# Nanobody mutants against a bacterial MmcQ/YjbR family protein

The target is a bacterial DNA-binding protein of the MmcQ/YjbR family.

Target sequence: MADVSREIVERLRAICLALPEAHEQTAWTGVRWRVRTRTFAHVLLIDDGRPDAYARFVADHGPVTVVTFRAPGDELEAHRQAGPPYFVARWGRDVVGLELREDTDWDELAELLTDSFCVMAPRKLVDRVERPGPAH

Starting nanobody, numbered sequentially along the chain: QVQLQESGGGLVQAGGSLRLSCAASGNTDSINRMGWYRQAPGKEREFVAAIGRTGRALYADSVKGRFTISRDNAKNTVYLQMNSLKPEDTAVYYCASKSRHYWGQGTQVTVSS

All structures and binding outcomes described here are model predictions rather than measurements.

## Gly52 to Lys and Arg100 to Leu

The first mutant changes the binder's Gly52 to Lys in CDR2 and Arg100 to Leu in CDR3, and it scores far below the starting design. Originally, Gly52 only grazes the target's Glu108, while Arg100 lies at the edge of contact with the target's Pro72, Glu75 and Asp115. The model cannot place the mutant reliably. Lysine may crowd its site, and leucine removes a positive charge near acidic groups, but the two effects cannot be separated here. The starting design is kept.

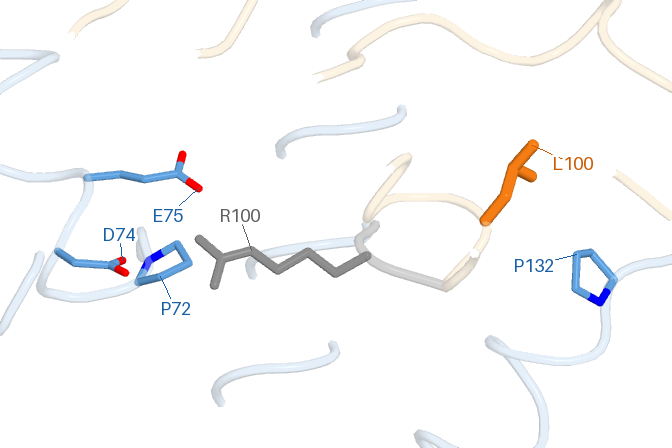
Arg100 to Leu, laid onto the earlier pose near target Pro72, Asp74 and Glu75, with the old side chain gray, the new one orange and target residues blue. Only one of the repeated predictions is pictured each time, with dashes for its possible hydrogen bonds; the text goes by what most predictions agree on, which may be fewer bonds.

## Lys98 to Gly, Ser99 to Val and His101 to Arg

Changing Lys98 to Gly, Ser99 to Val and His101 to Arg, all in CDR3, is expected to help. Val99 rests against Thr114 on a target helix, which serine only brushed, so a small nonpolar group may suit this spot. Gly98, like the lysine, makes little contact. Arg101 gives up histidine's packing on the target's Glu130 and Arg131 and its hydrogen bond to the Glu130 backbone, and merely skims Val129. The binder's Phe47 also loses a backbone hydrogen bond to target Asp74. The contacts do not fully explain the gain, and all three changes go forward together.

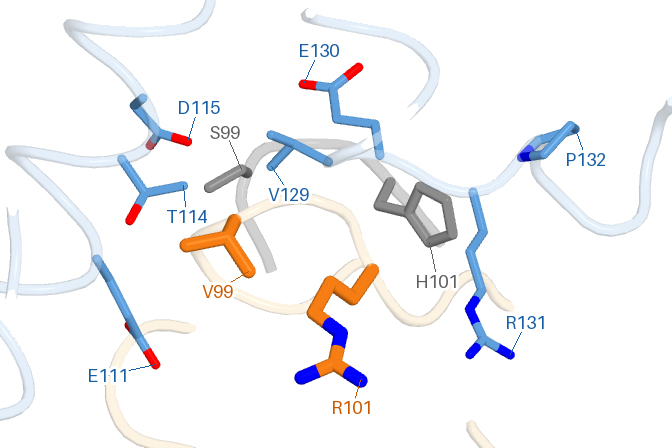
Ser99 to Val and His101 to Arg, with target Thr114, Val129, Glu130 and Arg131.

## Gly52 to Arg

With Gly52 changed to Arg, the binder is less likely to bind, by the model. The arginine forms a salt bridge with the target's Glu108 and a hydrogen bond to its Tyr86, but the pose shifts. Despite new contacts with target Glu77 and Pro134, the binder's Arg33, Arg56 and Leu58 lose their packing on Leu112, Tyr86 and His79, respectively. A long side chain here seems to cost more in overall fit than it earns locally, and glycine stays.

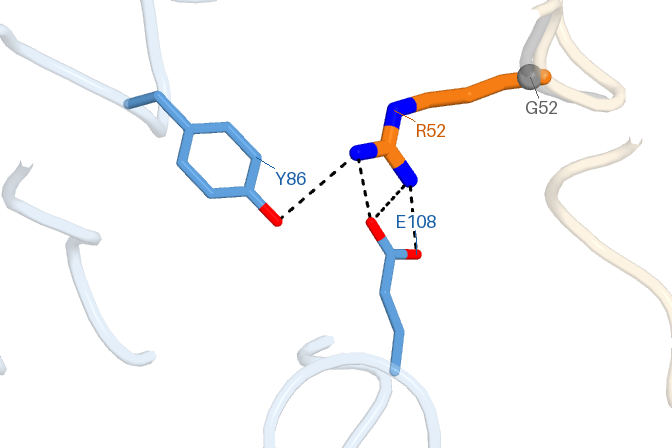
Gly52 to Arg beside target Tyr86 and Glu108, with the old binder laid onto the new pose.

## Ser30 to Ala and Arg100 to Asn

Ser30 to Ala in CDR1, paired with Arg100 to Asn, scores below the best design so far. In that design Arg100 forms a salt bridge with the target's Asp115, whereas neutral asparagine just brushes Val129 and Arg131. Alanine loses only serine's faint contact with target Glu111. The binder's Phe47 regains its hydrogen bond and its Tyr102 meets target Arg131, but these apparently fail to offset the missing ion pair. Neither change is kept.

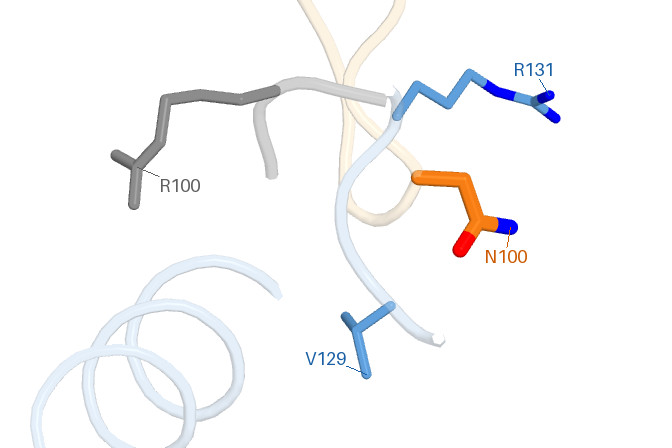
Arg100 to Asn near target Val129 and Arg131, with the old binder laid onto the new pose.

## Asn32 to Arg and Val99 to Asn

Together, Asn32 to Arg in CDR1 and Val99 to Asn are expected to hurt. Arg32 still lies against the target's Glu111, but trades asparagine's hydrogen bond to it for a salt bridge with Asp107. Asn99 loses valine's packing on target Thr114 and makes only glancing contacts. A polar amide may be a poor substitute for valine, although either change could be responsible. Both are dropped.

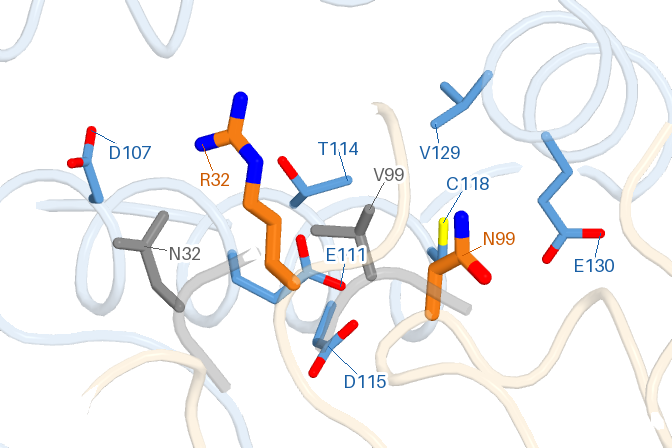
Asn32 to Arg and Val99 to Asn, with target Asp107, Glu111 and Thr114.

## Arg33 to Asp and Arg101 to Asp

Changing Arg33 to Asp in CDR1 and Arg101 to Asp leaves the binder much less likely to bind, by the model. Arg33 normally forms a salt bridge with the target's Glu75, lies against Glu108, Glu111 and Leu112, and makes a backbone hydrogen bond with Glu111. Arg101 is only peripheral. No dependable pose emerges for the mutant, plausibly because the acidic surface repels the new negative charges. Both arginines remain.

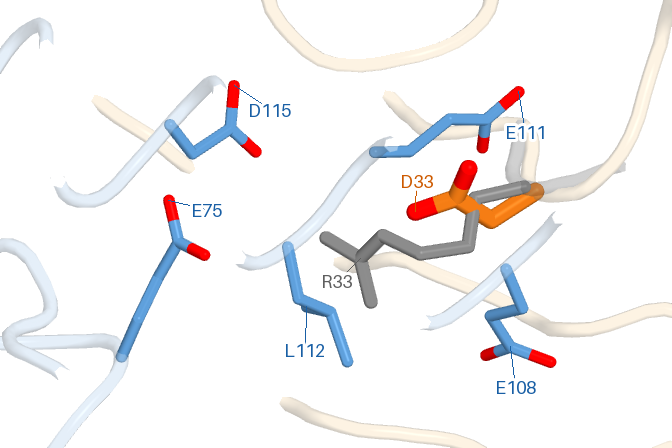
Arg33 to Asp, laid onto the earlier pose among target Glu75, Glu108, Glu111 and Asp115.

## Arg100 to Leu

On its own, Arg100 to Leu scores below the best design so far. The salt bridge with target Asp115 disappears, and leucine finds no lasting contact in its place. As with asparagine, an uncharged side chain appears unable to do this job, so arginine is retained.

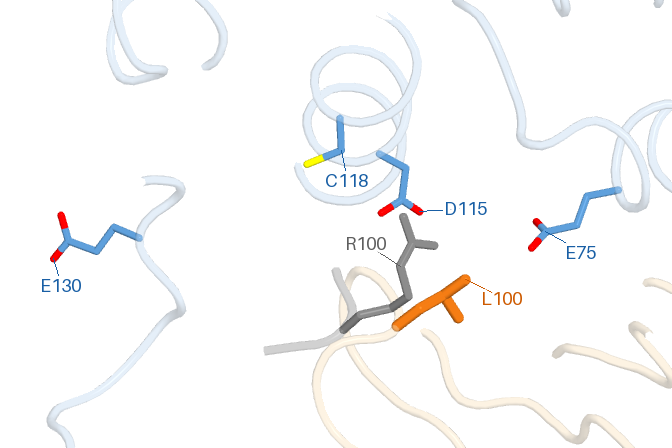
Arg100 to Leu, with target Glu75, Asp115, Cys118 and Glu130.

## Ser30 to Met

The Ser30 to Met mutant scores about level with the best design so far. Both side chains only graze the target's Glu111, so methionine's larger nonpolar surface probably has little to cover. Serine stays.

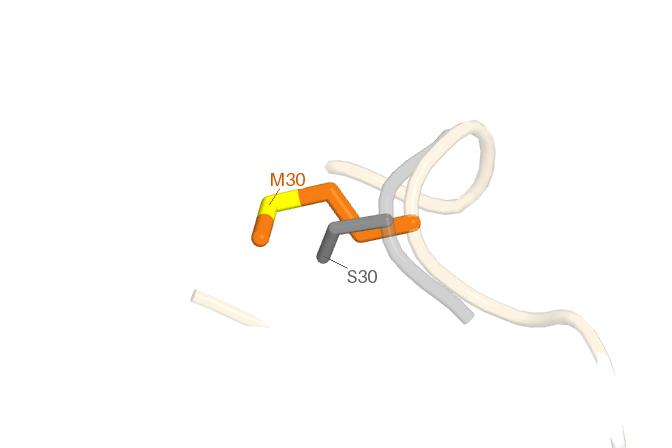
Ser30 to Met, with no target residue close enough to be drawn.

## Arg33 to Val, Gly52 to Ile and Arg100 to Ser

The combination of Arg33 to Val, Gly52 to Ile and Arg100 to Ser is expected to hurt. The binder adopts a different pose, with Val33 against the target's Asp74, Ile52 against Glu75, and Ser100 making no consistent contact. The arginines' salt bridges to Glu75 and Asp115 are gone. Nonpolar contact with acidic residues is probably a poor exchange for charge pairing, and the mutant is set aside.

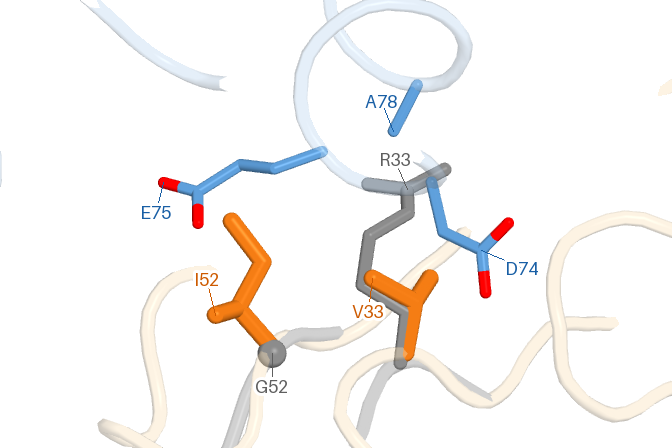
Arg33 to Val and Gly52 to Ile near target Asp74, Glu75 and Ala78, with the old binder laid onto the new pose.

## Arg33 to Lys

Arg33 to Lys makes the binder less likely to bind, by the model. Lysine keeps the salt bridge with target Glu75 and the backbone hydrogen bond with Glu111, and even pairs with Asp115. What it loses is arginine's packing on Glu108, Glu111 and Leu112. This suggests that the site rewards the broad, flat guanidinium group as well as the charge, and Arg33 is kept.

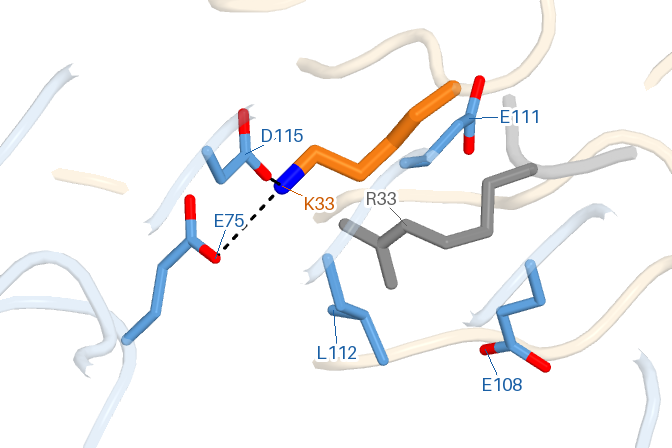
Arg33 to Lys, with target Glu75, Glu108, Glu111, Leu112 and Asp115.

## Asn32 to Phe

The Asn32 to Phe mutant scores above the best design so far. Phenylalanine lies against the target's Asp107 and Glu111, as asparagine did, but lacks its hydrogen bond to Glu111. Meanwhile, the binder's Phe47 recovers its backbone hydrogen bond to target Asp74. Even acidic side chains have nonpolar stems, and the ring may cover these better than a small amide can. Phe32 is carried forward.

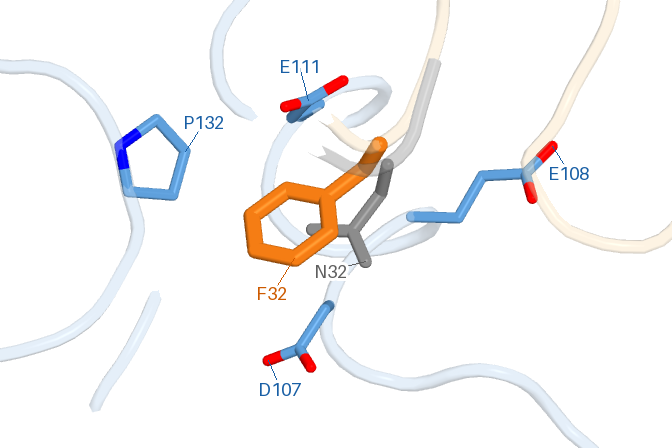
Asn32 to Phe, with target Asp107, Glu108, Glu111 and Pro132.

## Thr54 to Tyr, Arg56 to Trp and Tyr102 to Trp

Thr54 to Tyr and Arg56 to Trp in CDR2, with Tyr102 to Trp in CDR3, are expected to hurt. Tyr54 presses on the target's Asp105, which threonine only skimmed. Trp56 keeps contact with target Tyr86 and adds Ala82 and Pro85, but loses arginine's hydrogen bond to the Gly83 backbone. Trp102 brushes target Arg131, where tyrosine had no regular partner. Elsewhere, the binder's Arg33 loses its salt bridge with Glu75, which may outweigh the extra aromatic packing. None of these changes is kept.

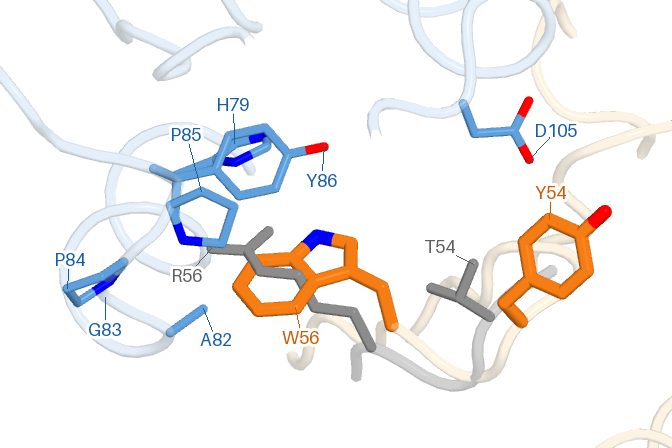
Thr54 to Tyr and Arg56 to Trp, with target Ala82, Gly83, Pro85, Tyr86 and Asp105.

## Asp29 to Asn and Val99 to Ala

With Asp29 to Asn in CDR1 and Val99 to Ala, the binder is more likely to bind, by the model. Asp29 had no stable partner, whereas Asn29 forms a backbone-to-backbone hydrogen bond with Arg131 in a target loop. Ala99 sits against target Cys118, leaving valine's place on Glu111, Thr114 and Asp115.

The pose shifts, and the binder's Phe32 moves off Asp107 and onto Thr114, Asp115 and Arg131. Its neighbour Arg33 loses its packing on Glu108 and its backbone hydrogen bond with Glu111. The smaller alanine may make room for the ring, and removing a negative charge may ease the approach to an acidic surface. Neither change is tested alone, and both go forward.

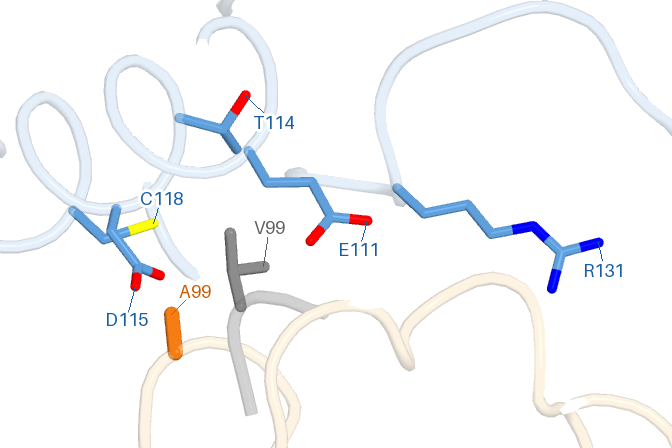
Val99 to Ala, with target Glu111, Thr114, Asp115, Cys118 and Arg131.

## Asn29 to Glu and Arg33 to Val

Changing Asn29 to Glu and Arg33 to Val yields a mutant that scores far below the best design so far. The model finds no trustworthy pose. Valine cannot reproduce arginine's salt bridges with target Glu75 and Asp115, while glutamate restores a negative charge at the residue whose backbone bonded to target Arg131. Losing Arg33 is a likely cause, given the other mutants at that position, and both changes are discarded.

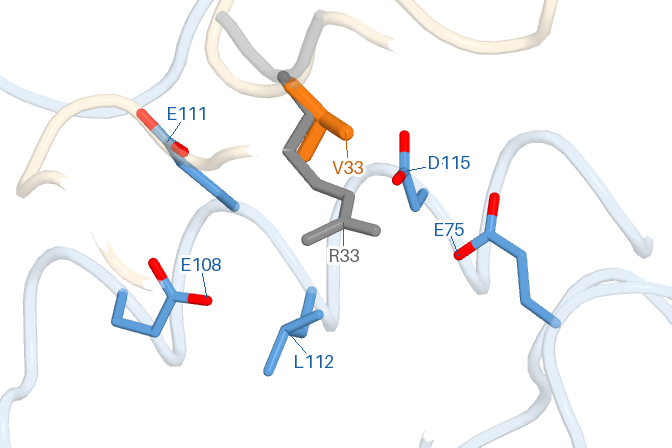
Arg33 to Val, laid onto the earlier pose among target Glu75, Glu111, Leu112 and Asp115.

## Ile31 to Pro and Arg53 to Ile

Ile31 to Pro in CDR1, together with Arg53 to Ile in CDR2, is expected to hurt badly. Arg53 had packed on the target's Glu111 and Arg131, despite the latter's like charge, and made a backbone hydrogen bond with Glu111. In the shifted pose, Ile53 only skims target Asp105, and Pro31 grazes Asp107 where isoleucine grazed Arg131. The binder also loses the Asn29 backbone bond, Phe32's contact with Asp115 and Thr54's with Glu108. Proline may distort CDR1, or the arginine may be needed to seat CDR2. Neither change is kept.

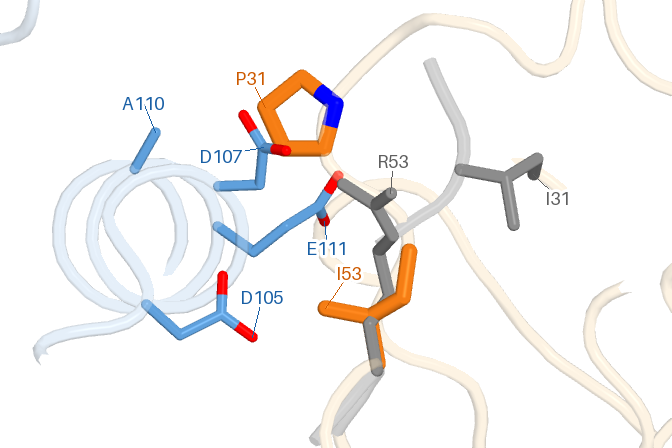
Ile31 to Pro and Arg53 to Ile near target Asp105, Asp107 and Glu111, with the old binder laid onto the new pose.

## The final design

The best design overall carries Asn29, Phe32, Gly98, Ala99 and Arg101. It scores far above the starting nanobody, and the model is confident in its interface.

Final sequence: QVQLQESGGGLVQAGGSLRLSCAASGNTNSIFRMGWYRQAPGKEREFVAAIGRTGRALYADSVKGRFTISRDNAKNTVYLQMNSLKPEDTAVYYCASGARRYWGQGTQVTVSS

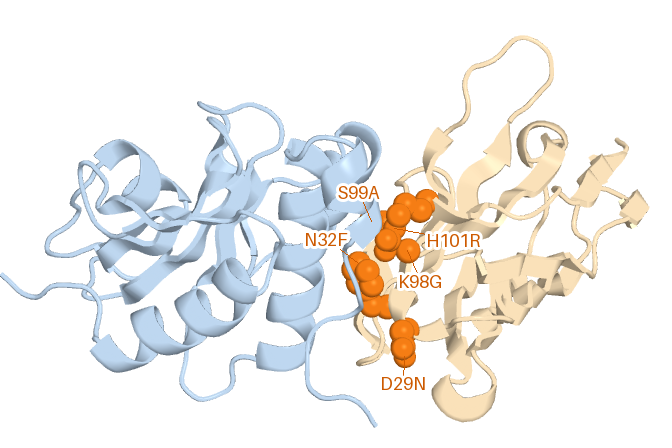
The whole final complex, with the target pale blue, the binder pale orange and side chains that differ from the start as orange spheres.

## What this target wants from a binder

The predictions favor arginines facing the target's acidic helices. The binder's Arg33 pairs with Glu75 and Asp115 while packing on Glu111 and Leu112, and even lysine falls short there. Arg100 ends up paired with Asp74 and Glu75, and Arg56 with Glu108. Arg53 lies on Glu111, and Arg101 hydrogen-bonds to the backbone of Val126 and Val129.

Around these charges, the model favors an aromatic ring at binder position 32. It also prefers a small nonpolar residue at 99 and a neutral one at 29, though the evidence for both comes from combined changes. The binder's Phe47, Thr54 and Leu58 supply further packing, while position 30 appears tolerant.

Designs are predicted to fare worse when they replace the interface arginines, put a large side chain in place of Gly52, or add acidic residues at the interface. An extra salt bridge or more aromatic surface is not expected to help when it disturbs the contacts already in place.